# Side-chain swaps in an antibody Fv against RecX

The target was the regulatory protein RecX from Pseudomonadota.

Target sequence: MSLKARALRALAQREHSRLELARKLRPYADAEQAPAALEVLLDELQAQGWLSDARFAEALSRNRAERQGVARIRAELRQRGVDAGQVERATAVLAATEAERAQQVWQKKFGQPARDAAERARQIRFLLGRGFDTGLACRVVPKPQPRAAGQQENPEEGGLEEGL

Starting heavy chain (HC) and light chain (LC), each numbered sequentially: VH: QVQLVQSGAEVKKPGASVKVSCKAFGYTFTDDTMHWVRQAPGQGLEWVGWIFLDDDATRYAQKFQGRVTMTRDTSISTAYMELSRLRSDDTAVYYCARREFFSPGRLESWGQGTMVTVSS VL: DIQMTQSPSSVSASVGDRVTIACQASQYIDYLFNWYQQRPGKAPQLLIYKASTLQSGVPSRFSGSGSGTDFTLTINSLQPEDFATYYCQQSGLRSATFGGGTKLEIK

In silico complex, binder last:
Amino acid sequence: MSLKARALRALAQREHSRLELARKLRPYADAEQAPAALEVLLDELQAQGWLSDARFAEALSRNRAERQGVARIRAELRQRGVDAGQVERATAVLAATEAERAQQVWQKKFGQPARDAAERARQIRFLLGRGFDTGLACRVVPKPQPRAAGQQENPEEGGLEEGL
Amino acid sequence: QVQLVQSGAEVKKPGASVKVSCKAFGYTFTDDTMHWVRQAPGQGLEWVGWIFLDDDATRYAQKFQGRVTMTRDTSISTAYMELSRLRSDDTAVYYCARREFFSPGRLESWGQGTMVTVSS
Amino acid sequence: DIQMTQSPSSVSASVGDRVTIACQASQYIDYLFNWYQQRPGKAPQLLIYKASTLQSGVPSRFSGSGSGTDFTLTINSLQPEDFATYYCQQSGLRSATFGGGTKLEIK
Repeated sequence: MSLKARALRALAQREHSRLELARKLRPYADAEQAPAALEVLLDELQAQGWLSDARFAEALSRNRAERQGVARIRAELRQRGVDAGQVERATAVLAATEAERAQQVWQKKFGQPARDAAERARQIRFLLGRGFDTGLACRVVPKPQPRAAGQQENPEEGGLEEGL
Repeated sequence: QVQLVQSGAEVKKPGASVKVSCKAFGYTFTDDTMHWVRQAPGQGLEWVGWIFLDDDATRYAQKFQGRVTMTRDTSISTAYMELSRLRSDDTAVYYCARREFFSPGRLESWGQGTMVTVSS
Repeated sequence: DIQMTQSPSSVSASVGDRVTIACQASQYIDYLFNWYQQRPGKAPQLLIYKASTLQSGVPSRFSGSGSGTDFTLTINSLQPEDFATYYCQQSGLRSATFGGGTKLEIK
């Protein structure tokens, strides 16, 4: 299978950044002793529009949006080789919805107020780990609320699938 | 000059299958895709899927998943689309279309179309 | 699954008019976007690819613009042979979905 065929097969499955596709194809280019052919191929794929960091960035952002804050999404985009301007453009809509998305993540994971300050701190740290900033996490996670005797657990607590 | 010639018109009953062929002349299969597009009488264009001519990678529109199979035989430069469990609303002209992937100007060739009529 | 919303569904115009047709993608597609013309009883023909590049042999009165999600086809100084149906298409590798079409009719 040629470098061209390998590239087309990868891009047909999903968007790739230039850096990610280069990393996938490097072993085959090296085995053929043709490292310059890889750069020429990537340039042509970009020129024809089949390889686009902009589309990759938008696709990744959409895929992560339900589970992660914008800071973590931006960090992953940079790690995959997307430049700062394209990172900002791809995540601008997510920045505007950050608070709503954080609320949805908290609701799915916990669904009810912490019983004490220690539990609330753990809920906040969970949101921080997903890439939401401290101020937002503190606003989203409710104040502790001890449960009254005989009060049932939140019905959604047992139904949460943890972000795997 | 690239030409795509499709098999002749077909009349089928509901529940049957149809297999349309698309033979290419004037080149050999390369790093290209063959698309299948249909058009019901008086209606718009509807993309069915594509097959990668260099190997057998395929993509199908969600509407056709589970009912369509696309194949190719590189030895005779022919692509195939098979649609199963036919319904009356599958009545349409089915086109094959090839898109050159790495050529400037993106050459595009269409077959003449194959009318498939599904009637009880 | 990328949806292409094309408008208007039909337009009546006279020879010499300027006509604009719009198309919107449900997802960011950058410039992987085509326009097609289809005359009755014929296969579609590519007019414009990569959103704004004219296919060889297409008259310069046709132009395309847009990127990302919003695209337009403009026909300047409409000619008798331009009365046909026009389709937009997102032209990605994962799928190649068409808009609903715009029938351009003589007034």

Every structure and every effect on binding described here was predicted by computation, and none was measured.

## Trial 1: HC F101Y

The swap HC F101Y, in CDR-H3, was predicted to impair binding. The phenylalanine had rested against target L8 and W50, with a backbone hydrogen bond to the latter. Tyrosine kept no stable contact, and LC L32 also lost target W50, although HC P104 now reached it. The added hydroxyl may have been hard to accommodate on this hydrophobic patch. The starting design remained the parent.

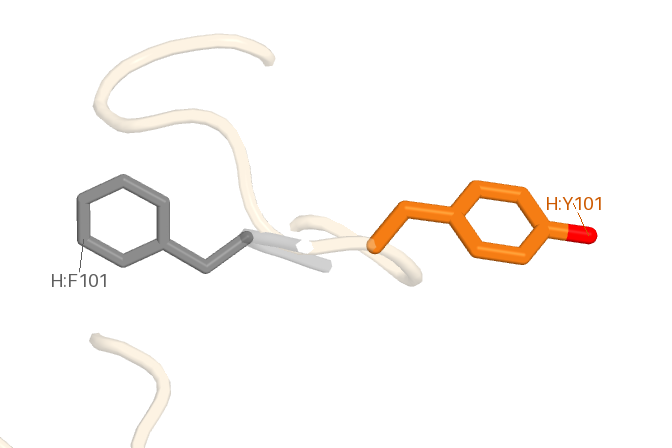
HC F101Y with the old binder laid onto the new pose, the old side chain gray and the new one orange; target residues, blue in close-ups, are too distant to appear. Here and below, any dashes link polar atoms that lie close in one sampled model; the text counts only contacts that most of the models share.

## Trial 2: HC F101V

HC F101V gave a better predicted binder and became the parent. Valine preserved the packing against target L8 and W50 and the backbone hydrogen bond, while LC L93 lost target A12. An aromatic ring was evidently unnecessary here. The contacts do not explain the gain, though a compact, branched side chain may have suited the loop.

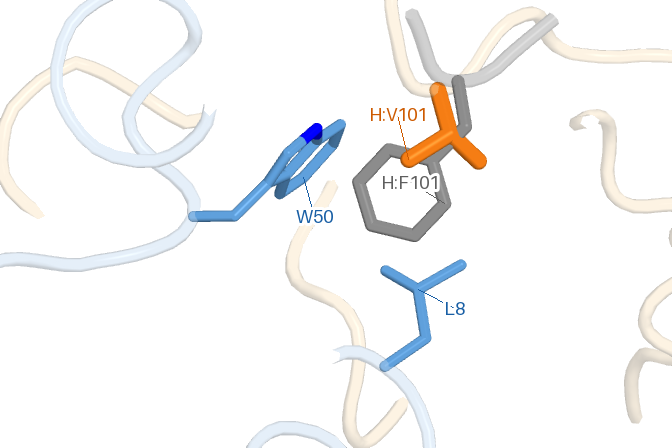
HC F101V beside target L8 and W50.

## Trial 3: HC F102T

With HC F102T, the design scored below the parent and was dropped. This CDR-H3 ring had lain among target K4, L8, L41 and L45, a largely hydrophobic helical surface. Threonine only grazed target Q48, and was probably too small and polar to fill the site. New contacts from HC R99 and P104 to target W50 did not compensate.

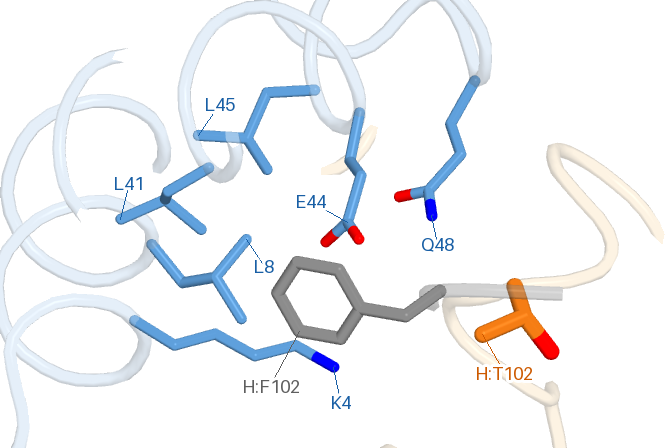
HC F102T with target K4, L8, L41, E44, L45 and Q48.

## Trial 4: HC S103T

HC S103T left predicted binding about the same and was not kept. Serine and threonine each merely brushed target Q48, so the extra methyl group at this CDR-H3 position apparently found little to engage.

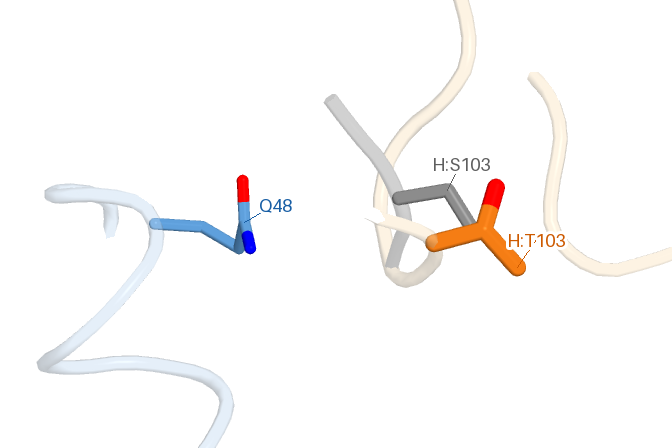
HC S103T near target Q48.

## Trial 5: HC D56L

The CDR-H2 swap HC D56L scored about level with the parent, which was retained. Aspartate had formed a salt bridge with target R9, whereas leucine hardly reached it. The bridge seemed to contribute little, perhaps because neighbouring HC D55 could pair with the same arginine.

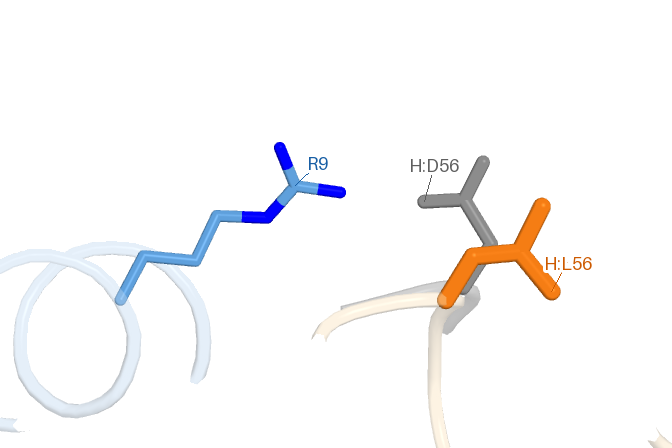
HC D56L near target R9.

## Trial 6: HC F52Y

HC F52Y was predicted to improve binding and joined HC F101V in the parent. Either ring at this CDR-H2 position lay against target A5 and L8. With tyrosine, HC D55 also reached target A5, while LC R94 lost its contacts with target Q13 and R14, including a hydrogen bond. The hydroxyl had no evident partner on the target, so a better seating of the loop is only a possible explanation.

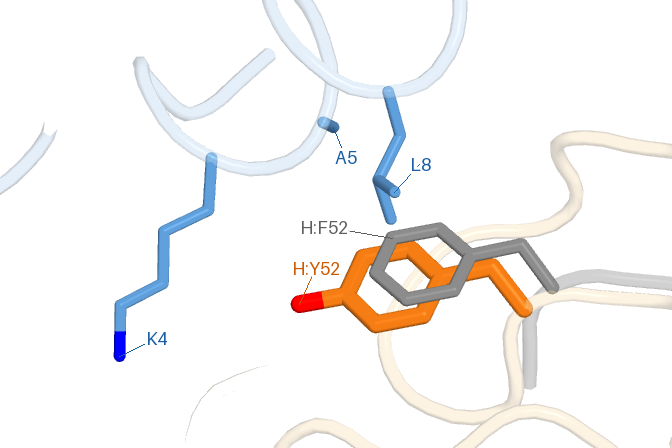
HC F52Y beside target K4, A5 and L8.

## Trial 7: HC D32Y

The design carrying HC D32Y was expected to be a much weaker binder and was discarded. Neither residue at this CDR-H1 position held a steady contact with the target. Yet the packing and backbone hydrogen bond to target W50 passed from HC V101 to HC F102, and LC L32 lost target R55. Replacing a small acid with a bulky ring may therefore have acted indirectly, by displacing CDR-H3.

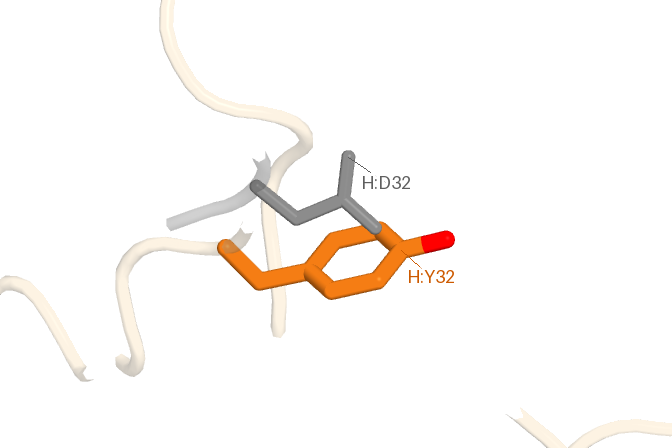
HC D32Y, with no target residue close enough to be drawn.

## Trial 8: LC S91L

LC S91L, in CDR-L3, scored far below the parent, so serine stayed. The serine had lightly touched target W50, but leucine made no lasting contact. HC V101 shifted its packing from target W50 to L8, and LC D30 and K50 lost their packing against target R55 and Q48, respectively. The larger side chain probably crowded the surrounding loops: added hydrophobic bulk tends to help only where there is room for it.

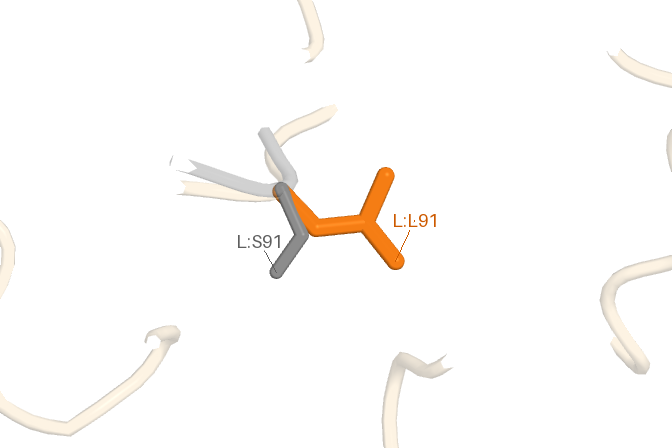
LC S91L, with no target residue within drawing range.

## Trial 9: HC R106K

HC R106K produced a far poorer predicted binder and was rejected. The CDR-H3 arginine had hydrogen-bonded to target Q48. Lysine found no steady partner, and HC V101 again traded its packing on target W50 for L8. Since the positive charge was preserved, the loss pointed to arginine's longer reach or its flat guanidinium group, which can donate hydrogen bonds in several directions.

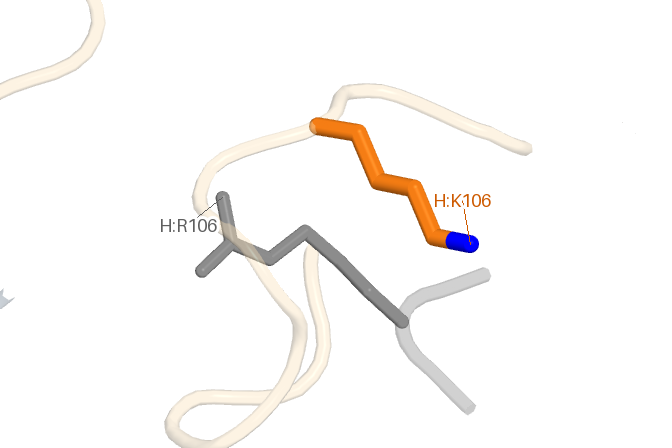
HC R106K with the old binder laid onto the new pose and no target residue near enough to show.

## Trial 10: HC S103T

HC S103T, now tried in the parent containing HC Y52, made no appreciable difference to predicted binding and was set aside. Both residues hydrogen-bonded to target Q48 through their own backbone. Such a bond needs no particular side chain, which may explain the tolerance.

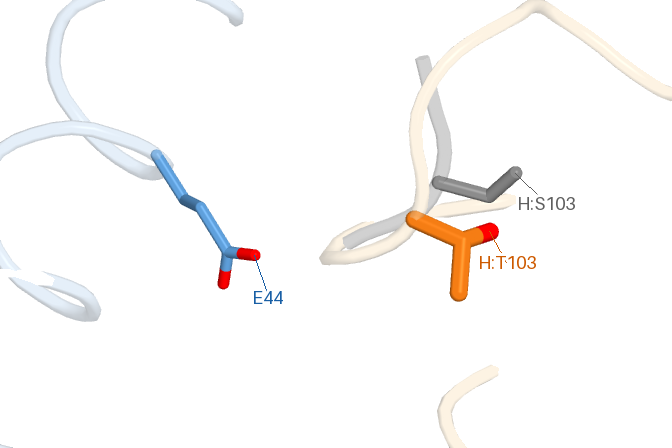
HC S103T near target E44.

## Trial 11: HC A57L

With HC A57L, the design was expected to bind about as well as the parent, and alanine was retained. This CDR-H2 alanine had leaned on target R9. Leucine reached target L8 as well, and LC R94 regained target Q13. The extra contacts brought no evident benefit, possibly because HC Y52 and F102 already covered much of target L8.

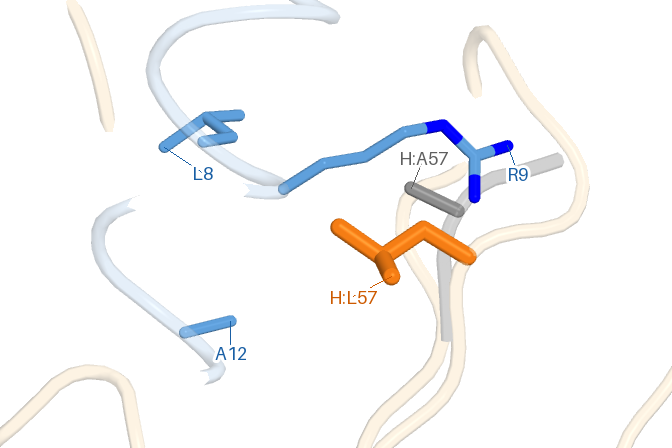
HC A57L with target L8, R9 and A12.

## Trial 12: LC R94Y

The CDR-L3 swap LC R94Y was predicted to impair binding severely and was not carried forward. Locally it looked harmless, as tyrosine kept arginine's contact with target A12 and added Q13. Elsewhere, HC R59 stopped packing against target A12, HC F102 lost target L41, and LC D30 lost its hydrogen bond to target S52. These scattered losses suggested that accommodating the rigid ring shifted the whole Fv.

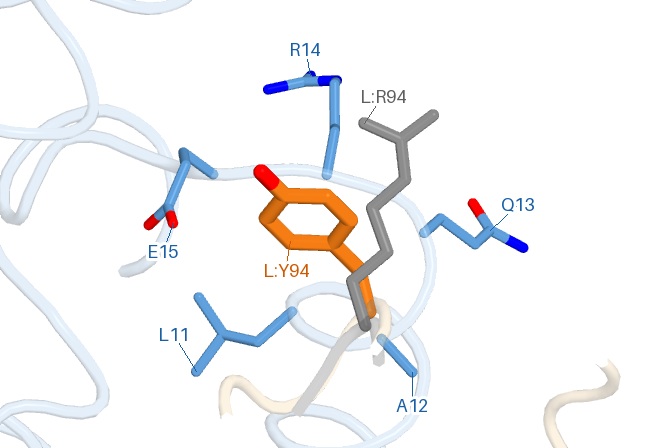
LC R94Y beside target L11, A12, Q13, R14 and E15.

## Trial 13: LC Y31S

LC Y31S scored much like the parent, which stayed in place. The CDR-L1 tyrosine had lain over G49 in a target loop, and serine made no stable contact. Unlike the ring of HC F102, this one appeared dispensable.

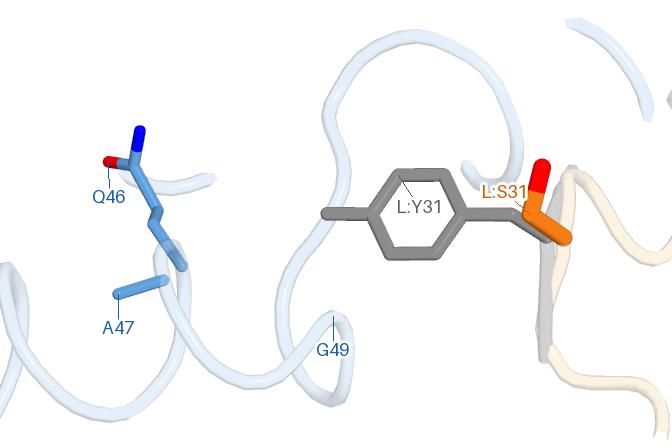
LC Y31S near target Q46, A47 and G49.

## Trial 14: HC D56G

Predicted binding was essentially unchanged by HC D56G, and the swap was not adopted. Glycine removed the salt bridge to target R9, and HC D55 slipped away from target A5. Residues as different as leucine and glycine had now both been tolerated, strengthening the inference that this bridge added little. Charged groups often gain about as much from water as from each other.

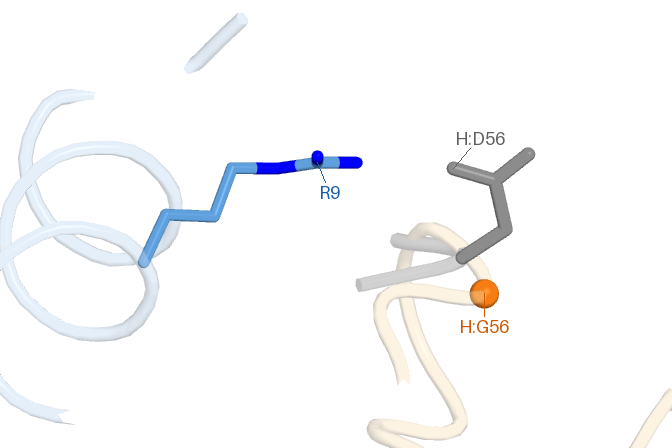
HC D56G near target R9.

## Trial 15: HC F102V

HC F102V made a much poorer predicted binder, so phenylalanine stayed. Valine lost the ring's contacts with target K4, L8, L41 and L45, and neighbouring HC V101 lost both its packing and its hydrogen bond to target W50. Together with the threonine result, this suggested that the site needed a large side chain, and that hydrophobicity alone was insufficient. The same swap had been favored just one position earlier in the loop.

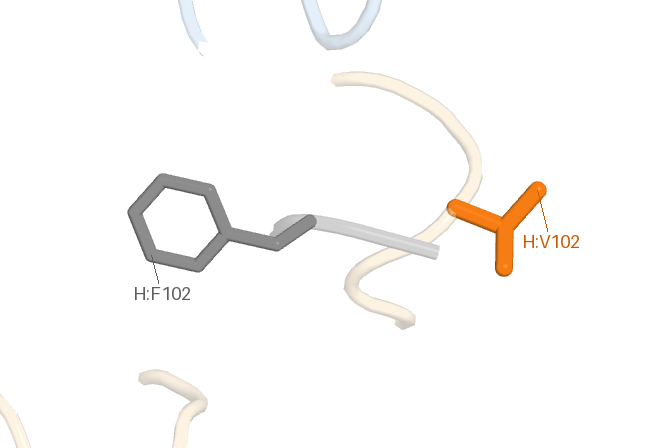
HC F102V with the old binder laid onto the new pose and no target residue close enough to appear.

## Trial 16: HC R59F

HC R59F, in CDR-H2, was expected to give a far weaker binder and was discarded. Phenylalanine still touched target A12 but could not replace arginine's hydrogen bond to that residue's backbone. Farther away, LC D30 lost its hydrogen bond to target S52 and its salt bridge with target R55, and LC K50 lost target Q48. The arginine may thus have helped orient both chains on the target.

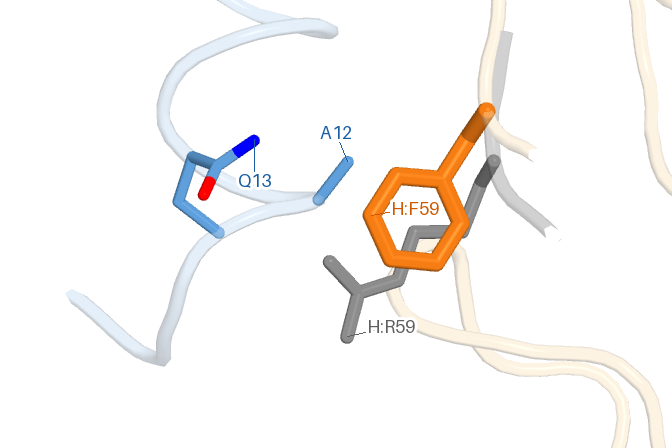
HC R59F beside target A12 and Q13.

## The final design and what RecX wants from a binder

The best design came from trial 6 and carried HC F101V/F52Y. It was a far better predicted binder than the starting design, with moderate confidence in its modelled interface.

Final sequences: VH: QVQLVQSGAEVKKPGASVKVSCKAFGYTFTDDTMHWVRQAPGQGLEWVGWIYLDDDATRYAQKFQGRVTMTRDTSISTAYMELSRLRSDDTAVYYCARREVFSPGRLESWGQGTMVTVSS VL: DIQMTQSPSSVSASVGDRVTIACQASQYIDYLFNWYQQRPGKAPQLLIYKASTLQSGVPSRFSGSGSGTDFTLTINSLQPEDFATYYCQQSGLRSATFGGGTKLEIK

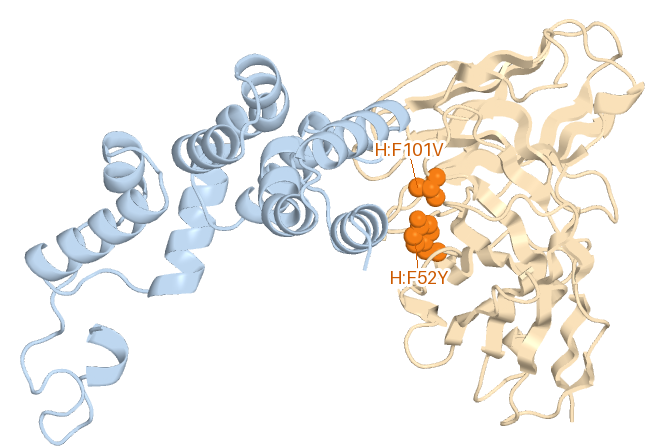
The final complex, with the target pale blue, the binder pale orange and the side chains changed by HC F101V/F52Y as orange spheres.

The predictions favor a closely fitted hydrophobic centre. It calls for a large ring at HC 102 against target K4, L8, L41 and L45, where threonine and valine both fell short. Beside target W50, HC 101 did best with compact valine, followed by phenylalanine and then tyrosine. Over target A5 and L8, by contrast, HC 52 did better with tyrosine than with phenylalanine.

Around that centre, the predictions favor arginine at HC 59 and HC 106, hydrogen-bonding to the target A12 backbone and target Q48, respectively, and at LC 94 beside target A12. The salt bridges from HC D31, HC D55 and LC D30 to target K4, R9 and R55 also belonged to the modelled interface, as did packing by LC Y28, L32 and L93, but none of these positions was tested.

HC 56, HC 57, HC 103 and LC 31 tolerated the swaps tried without gaining from them. The predictions argue against shrinking HC F102, replacing those arginines, or adding bulk at HC 32 and LC 91, where residues that scarcely met the target appeared to support the loops that did.